# Nanobody variants against prophage pi2 protein 38

Target, prophage pi2 protein 38 from Allobaculum stercoricanis: MTKDRLDKVLQAFDYPCAWGLFKTPQVPPYVIYDNGNSRNVYSDERILKTIDSFEIELYHNDYAERLKFENYLTQSGIIWQRFVSDTYISSEDVFQSIYEVVR

Starting nanobody, numbered sequentially along the chain: QVQLQESGGGLVQAGGSLRLSCAASGQTLSDYSTGWFRQAPGKEREFVALIRKITGSTYYADSVQGRFTISRDNAETTVYLQMNSLKPEDTAVYYCAAFEGGNFGSPDAVDYWGQGTQVTVSS

Modelled complex:
């Protein structure tokens, strides 16, 4: 997965999206994405491989908005894993779900 | 609940440099995206810089891009703002801010504020 390809997929969807941050406040639902974690695979204390990812943060009002987004990712051929589900953010009165997409 | 305390402000001549620190207590900053805002007299607080919680990716206001650098220590207890090539327009109270949510450019979305540190840039 390349950044250019992910940009095109997310920018074509119905929800506002931004790499890193929005410059103006957004009303949910909205999407922020960024570089994700990297993991090293070791053998005998040597790095065999580094696995890079993207992180996608969905801010949503309800389950239907999350489901719509997840269905869109799947239909777009994105292999995703949600590792944070529906964390409530009181300051914005919104739920957060966070996904990993391997590069 | 995290508590934030800024330090490192002061008076500096234009073209000079300062480094601000934001120390966290109560817990580390690992669960927060952290950043800096500033407020000049008679103006609203404005976004300056952000460091993202997981990857440490950094983002800057256009007015400081290339001059300021945000960073975080390895223990994730202190966030720094290195300010180079300072201009009189950079004069403001600088606030450390921590976010649980995604509206990082908005002072209204800040979950925790520091007390502020004054930066004054003389011409």
């Amino acid at each position: 997965m390349t950044k250019d390809r992910l940009d095109k997929v997310l920018q074509a969807f119905d929800y506002p999206c931004a790499w890193g941050l929005f410059k103006t406040p957004q009303v949910p639902p909205y999407v922020i994405y960024d570089n994700g974690n990297s993991r090293n695979v070791y053998s005998d204390e040597r790095i065999l491989k580094t696995i890079d990812s993207f992180e996608i943060e969905l801010y949503h009002n309800d389950y239907a908005e999350r489901l719509k987004f997840e269905n869109y990712l799947t239909q777009s051929g994105i292999i995703w894993q949600r590792f944070v589900s529906d964390t409530y953010i009181s300051s914005e009165d919104v739920f957060q779900s966070i996904y990993e997409v391997v590069r | 609940q995290v508590q934030l305390q800024e330090s490192g402000g002061g008076l500096v001549q234009a073209g000079g440099s300062l480094r601000l620190s934001c120390a966290a207590s109560g817990q580390t900053l690992s669960d927060y995206s952290t950043g800096w805002f500033r407020q000049a007299p008679g103006k609203e607080r404005e976004f300056v810089a952000l460091i993202r919680k997981i990857t440490g990716s950094t983002y800057y206001a256009d007015s400081v891009q290339g001059r300021f650098t945000i960073s975080r220590d390895n223990a994730e207890t202190t966030v720094y703002l290195q300010m180079n090539s300072l201009k009189p327009e950079d004069t403001a109270v600088y606030y450390c801010a921590a976010f649980e949510g995604g509206n990082f450019g908005s002072p209204d979305a800040v979950d925790y504020w520091g007390q502020g540190t004054q930066v004054t840039v003389s011409s």

All structures and binding outcomes here were predicted by computation, not measured in an assay.

## S57N/G101H

S57N/G101H presumably made the binder inferior to the starting design, which remained the reference. In the binder, Ser57 (CDR2) had hydrogen-bonded to target Asp34, while Gly101 (CDR3) had grazed target Tyr59, Ile89 and Glu92. The variant could not be placed reliably, and the two changes could not be judged separately.

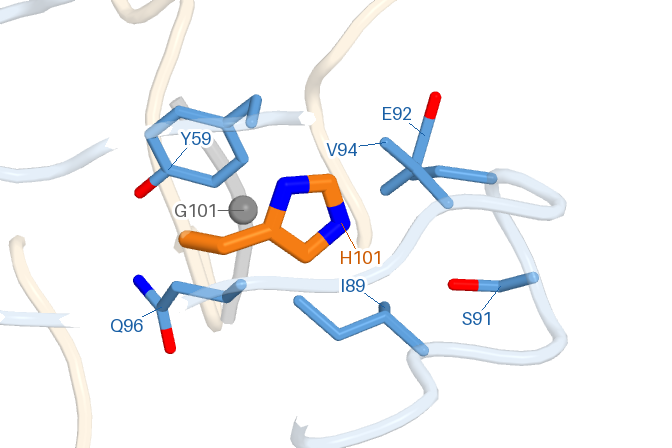
G101H near target Tyr59, Ile89 and Glu92, with the old side chain gray, the new one orange and target residues blue. Dashes in these pictures mark polar contacts in a single prediction; the text follows the consensus of the predictions, so the two can differ.

## N103Y

Weaker binding was computed for N103Y. The binder's Asn103 (CDR3) had packed against target Pro25 and Glu92 and hydrogen-bonded to Tyr30, Glu92 and the Gln26 backbone. The variant's pose was uncertain, but a bulky phenol probably could not reproduce the network of a compact amide that both donates and accepts hydrogen bonds.

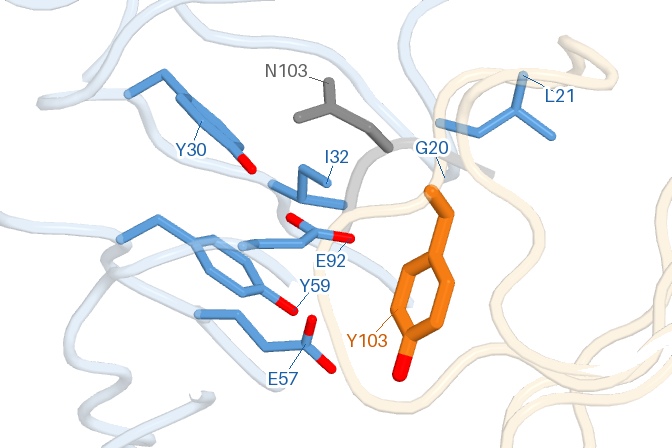
N103Y with target Leu21, Tyr30, Ile32 and Glu92.

## G102T

The binder with G102T was predicted to be a weaker hit than the reference. The backbone of its Gly102 (CDR3) had hydrogen-bonded to target Glu92. No dependable pose emerged with threonine, whose side chain may have obstructed this close approach.

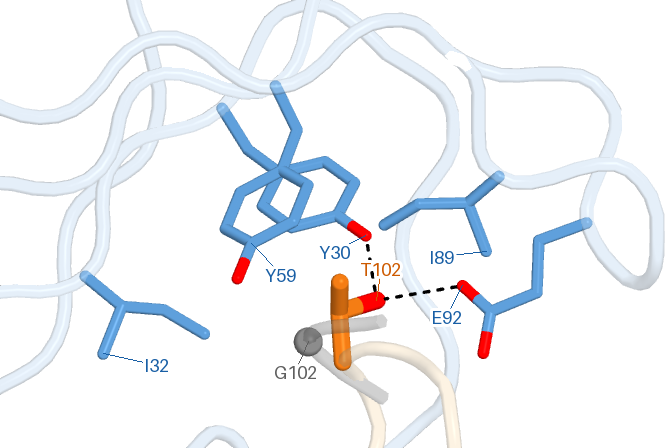
G102T with target Tyr30, Tyr59 and Glu92.

## Y59E

Relative to the reference, Y59E weakened the predicted interaction. The binder's Tyr59 (CDR2) had rested on target Gly20 and Leu21 and hydrogen-bonded to Asp34. The new arrangement was unresolved, but glutamate removed the aromatic surface and may also have been repelled by that aspartate.

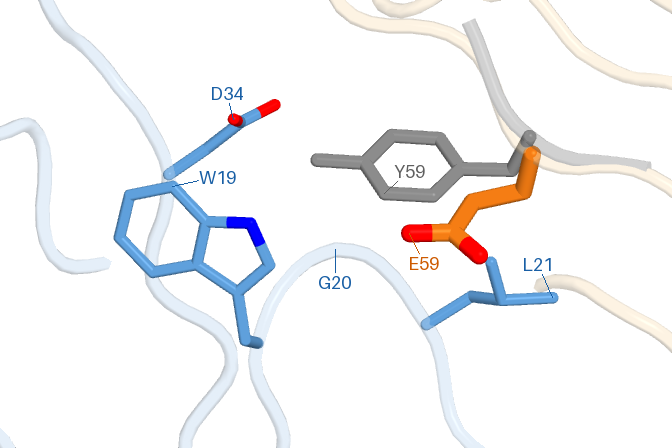
Y59E overlaid on the earlier pose, with target Gly20, Leu21 and Asp34.

## G105L/D108S

The G105L/D108S variant was expected to bind more strongly and became the reference. Neither CDR3 position had made a lasting target contact. The binder's new Leu105 packed against target Leu21 and Lys23, whereas Ser108 still found no steady partner. Added hydrophobic packing was a plausible cause, although neither change was tested alone.

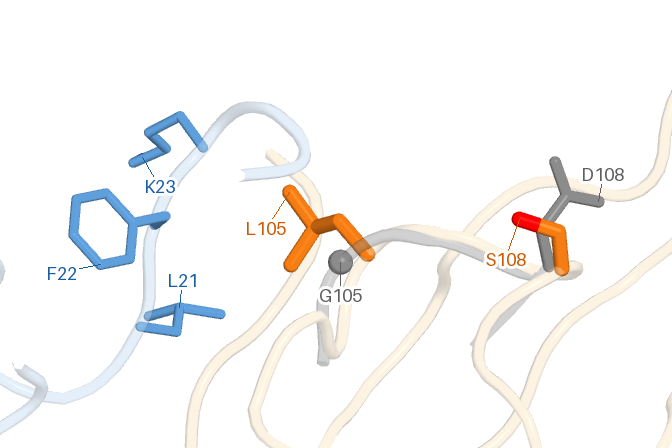
G105L/D108S with target Leu21, Phe22 and Lys23.

## G102Y

Given G102Y, predicted binding was greatly diminished. In the updated reference, the binder's Gly102 backbone hydrogen-bonded to both target Tyr30 and Glu92. As with threonine, no reliable pose was found, suggesting little room for a side chain here.

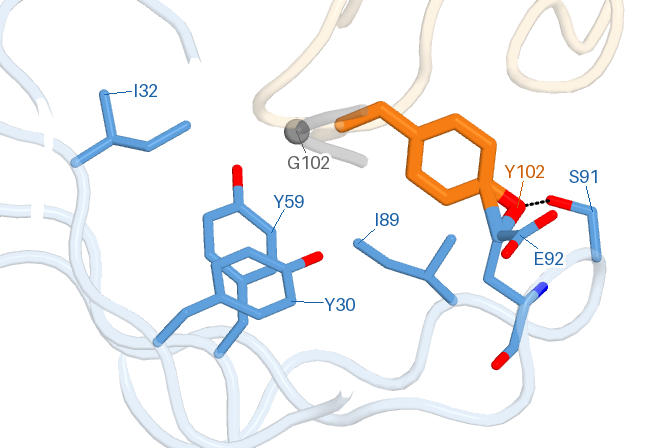
G102Y with target Tyr30, Ile32 and Glu92.

## L50K/G102L

L50K/G102L presumably left the binder far inferior to the reference. Its Leu50 (CDR2) had only brushed target Leu21, while Gly102 had supplied the backbone bonds to target Tyr30 and Glu92. The variant's placement was uncertain. Losing glycine matched the earlier results, but the lysine could also have contributed.

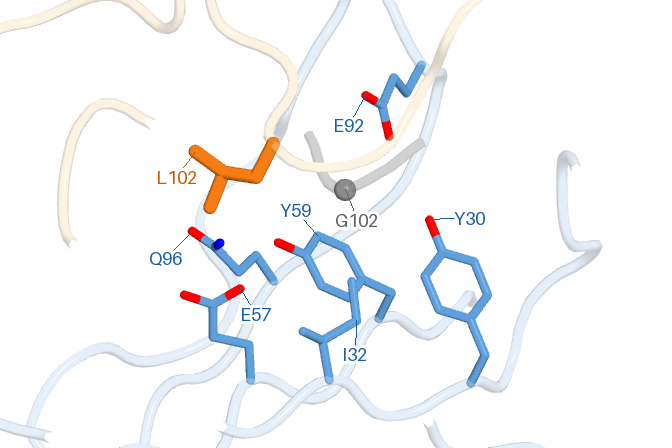
G102L with target Tyr30, Tyr59 and Glu92.

## R52G

For R52G, the computation gave weaker binding. The binder's Arg52 (CDR2) had formed salt bridges with target Asp34 and Glu57 and a hydrogen bond to the Gly20 backbone. Glycine offered neither charge nor reach toward this acidic patch, which likely explained both the decline and the absence of a well-defined pose.

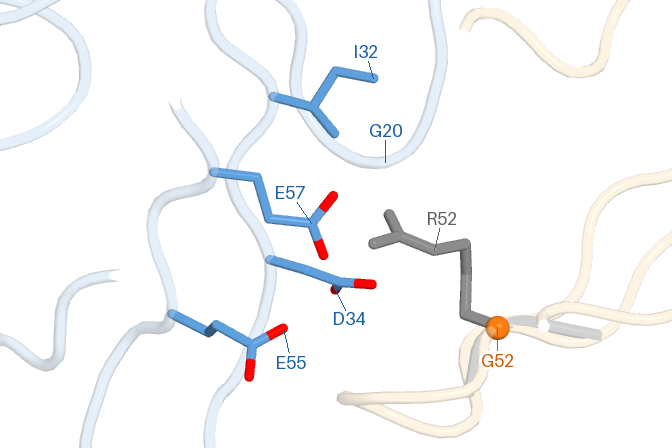
R52G overlaid on the earlier pose, with target Gly20, Asp34, Glu55 and Glu57.

## Y59S

With Y59S, the binder was predicted to be a weaker hit. In this reference, its Tyr59 packed on target Gly20 and Leu21 without a steady bond to Asp34. Serine kept a hydroxyl but yielded no trustworthy pose, pointing to the ring as the useful feature.

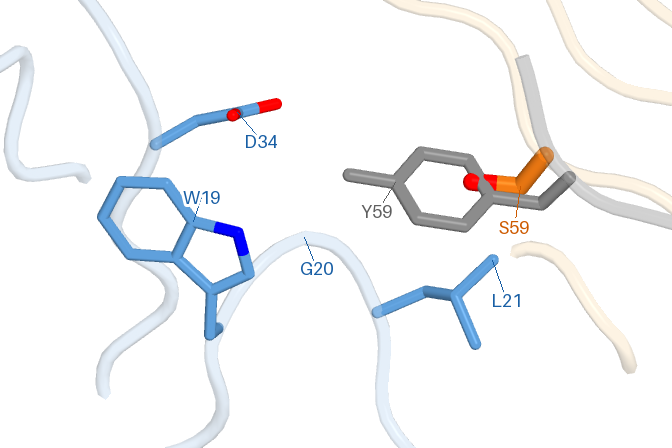
Y59S with target Trp19, Gly20, Leu21 and Asp34.

## A109I

A109I made the modelled interaction much weaker than the reference's. The binder's Ala109 (CDR3) had lightly touched target Ser91 and Glu92, and the variant could not be positioned with confidence. Such slight contacts did not explain so large a loss, though isoleucine may have crowded this polar target loop.

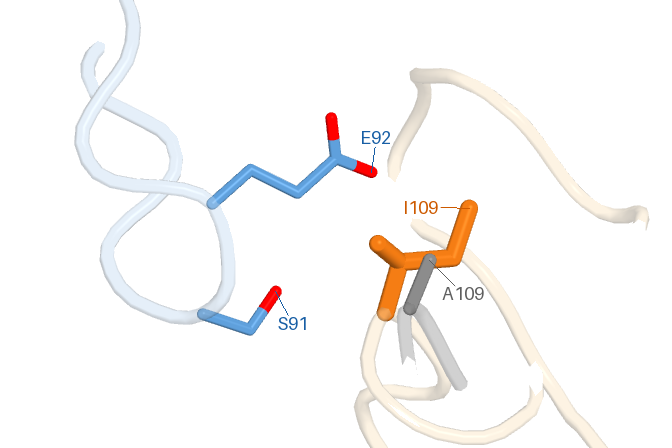
A109I with target Ser91 and Glu92.

## T55S/G101R

For T55S/G101R, binding was expected to be far weaker than the reference's. The binder's Thr55 (CDR2) had packed on target Asn35 and Gly36, and Gly101 had skimmed target Tyr59, Ile89 and Glu92. No settled pose resulted. Arginine added much more bulk than serine removed, but this pair alone could not show which change mattered.

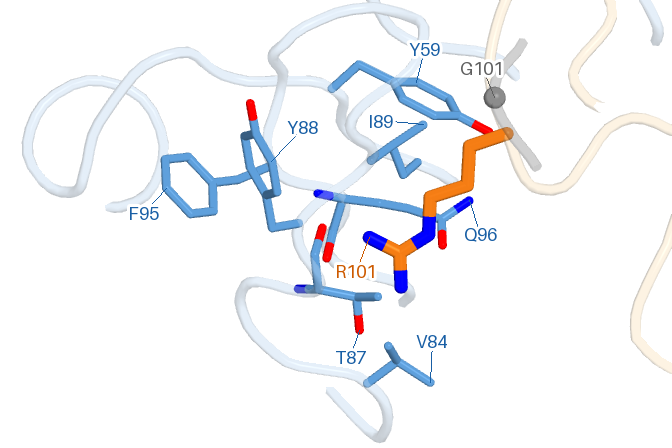
G101R overlaid on the earlier pose, with target Tyr59, Ile89 and Gln96.

## G101P

With G101P, the model anticipated sharply diminished binding. The binder's Gly101 had made only glancing contact with target Tyr59, Ile89 and Glu92, yet proline left the pose undetermined. Together with the histidine and arginine variants, this suggested that CDR3 needed glycine's small size or backbone freedom here.

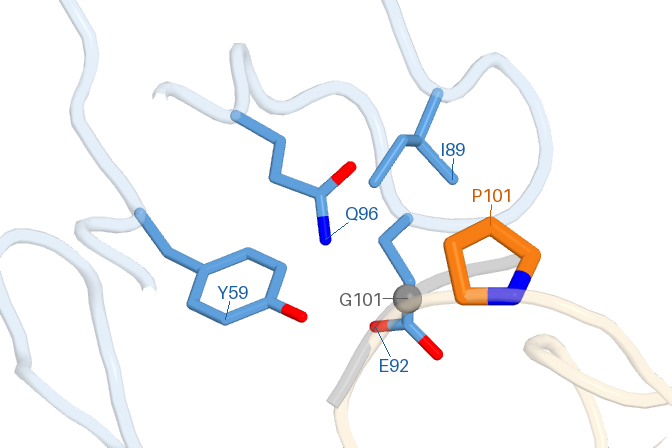
G101P with target Tyr59, Ile89, Glu92 and Gln96.

## Y59N

Y59N presumably made the binder inferior to the reference. Its Asn59 retained packing on target Leu21 but lost tyrosine's contact with Gly20. Binder Ile54 gained a contact with target Phe83, which apparently did not make up for the missing ring.

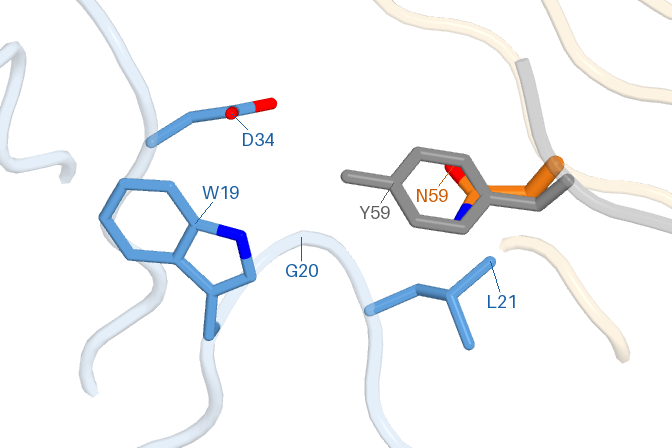
Y59N with target Trp19, Gly20, Leu21 and Asp34.

## Y59I

Much weaker binding was computed for Y59I. The binder's tyrosine had covered target Gly20 and Leu21, whereas isoleucine gave no convincing pose. Hydrophobicity alone thus seemed insufficient, perhaps because a branched chain cannot lie against a glycine backbone as a flat ring can.

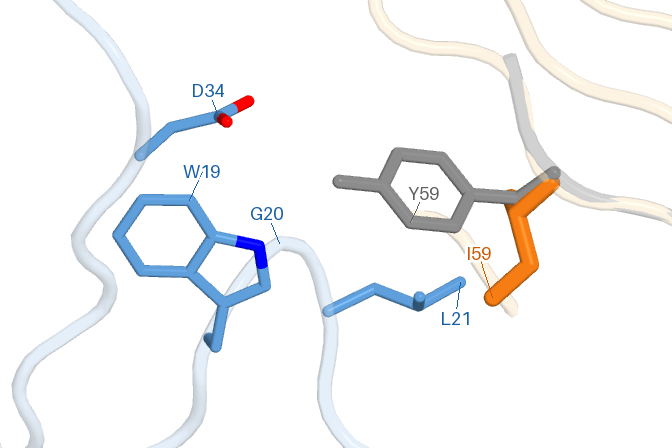
Y59I overlaid on the earlier pose, with target Gly20, Leu21 and Asp34.

## L50V/G102F

The binder carrying L50V/G102F was a far weaker predicted hit. Its Leu50 had been marginal to target Leu21, while Gly102 had bonded through its backbone to target Tyr30 and Glu92. The pose was again unclear. The resemblance to G102Y implicated phenylalanine, although the valine was never tested separately.

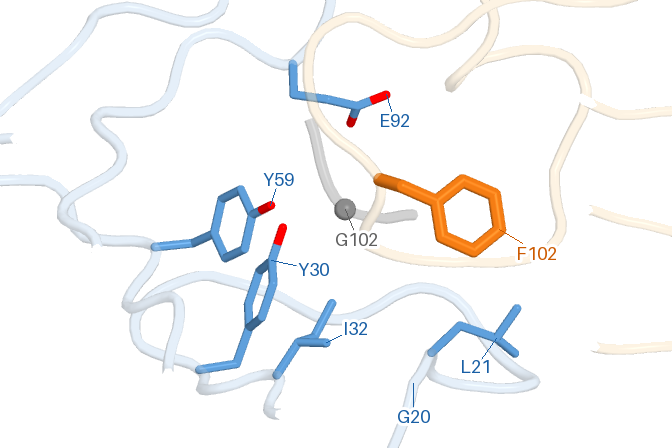
G102F with target Tyr30, Ile32, Tyr59 and Glu92.

## E100K

E100K strengthened the predicted interaction, and this variant became the reference. The binder's Glu100 (CDR3) had made only faint contact with target Tyr59, Ile89 and Gln96. Lys100 packed on target Ile89 and formed a backbone hydrogen bond to Gln96. Its long aliphatic stem probably suited the isoleucine, and no salt bridge appeared.

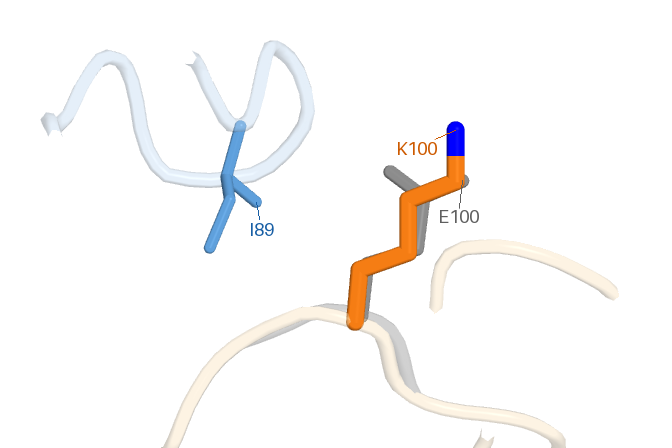
E100K with target Ile89.

## T55S

For T55S, binding was expected to be far stronger, and the change was carried forward. The binder's Thr55 had packed on target Asn35 and Gly36. Ser55 kept the Asn35 contact and hydrogen-bonded to target Asp34, while binder Tyr59 lost a bond to Asp34 that was present in the preceding reference. Removing the methyl group may have let the hydroxyl turn toward the carboxylate. The result also implicated arginine in the T55S/G101R loss, although that variant lacked E100K.

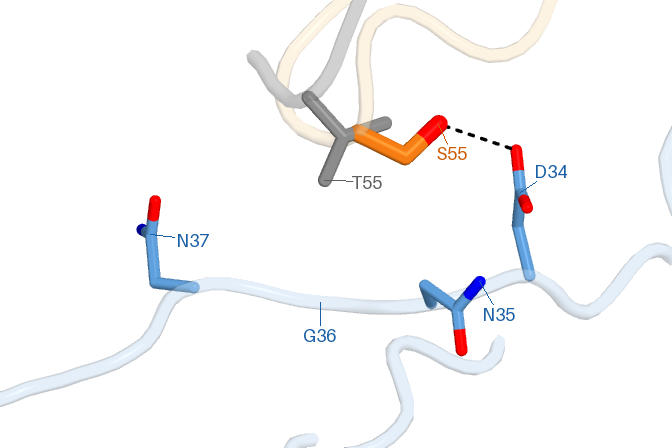
T55S with target Asp34, Asn35, Gly36 and Asn37.

## F99G

Given F99G, modelled binding fell steeply. Neither phenylalanine nor glycine at this CDR3 position touched the target consistently. However, binder Phe104 lost its packing on target Leu21, while binder Ile54 gained contact with target Glu55. The effect was probably indirect, with Phe99 supporting the shape of CDR3.

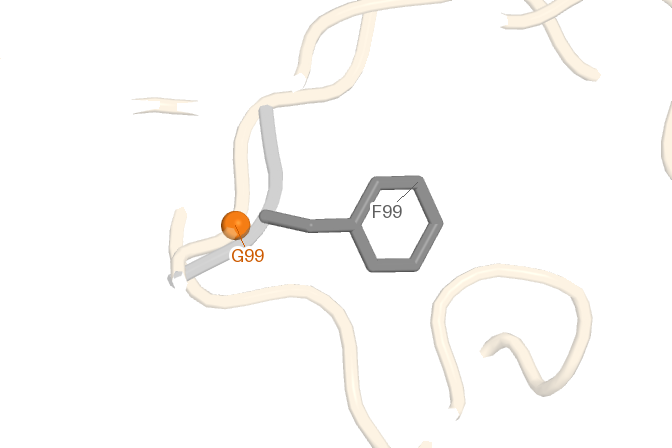
F99G, with no target residue close enough to be drawn.

## Y59S with Ser55 and Lys100

In this background, Y59S presumably made the binder far inferior to the reference. Its Ser59 still touched target Leu21 but, like asparagine, missed Gly20. The reference tyrosine no longer bonded to target Asp34, so lost ring packing was again the likely cause.

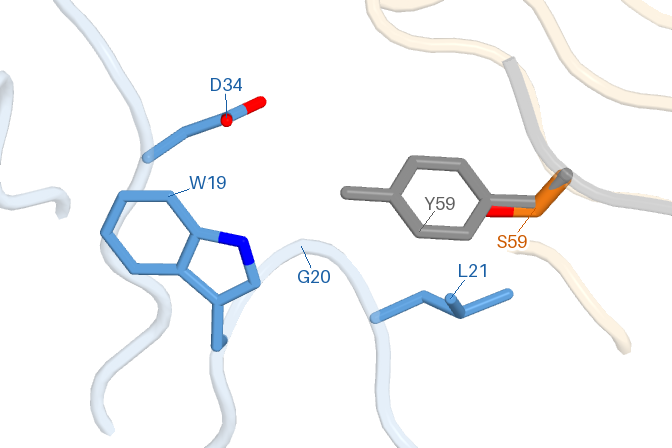
Y59S with target Trp19, Gly20, Leu21 and Asp34.

## Final design and target preferences

The best design combined T55S, E100K, G105L and D108S. It had a confidently modelled interface and was predicted to bind far better than the starting nanobody.

Final sequence: QVQLQESGGGLVQAGGSLRLSCAASGQTLSDYSTGWFRQAPGKEREFVALIRKISGSTYYADSVQGRFTISRDNAETTVYLQMNSLKPEDTAVYYCAAFKGGNFLSPSAVDYWGQGTQVTVSS

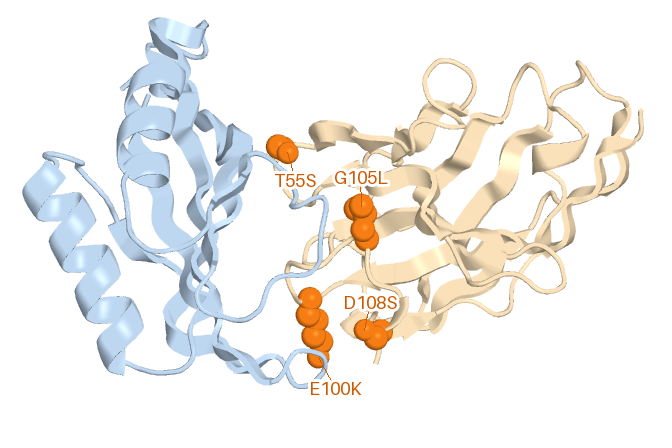
The final complex, with the target pale blue, the binder pale orange and side chains that differ from the start as orange spheres.

In CDR2, the predictions favored positive charge and hydrogen-bond donors facing the target's acidic strands. Binder Arg52 paired with target Asp34 and Glu57, and the small hydroxyl side chains of Ser55 and Ser57 bonded to Asp34. Around target Leu21 they favored nonpolar cover, supplied by the ring of binder Tyr59 and by Phe104 and Leu105, the last introduced only alongside Ser108.

In CDR3, they favored lysine over glutamate at binder position 100, against target Ile89. Glycines at 101 and 102 brought the binder's backbone within bonding distance of target Tyr59, Tyr30 and Glu92, and the compact amide of binder Asn103 linked target Gln26, Tyr30 and Glu92.

The changes to avoid, according to the predictions, were replacing either glycine, adding bulk at binder positions 103 or 109, substituting a non-aromatic residue for binder Tyr59, and removing the side chain of Arg52 or of Phe99, which appeared to matter without touching the target.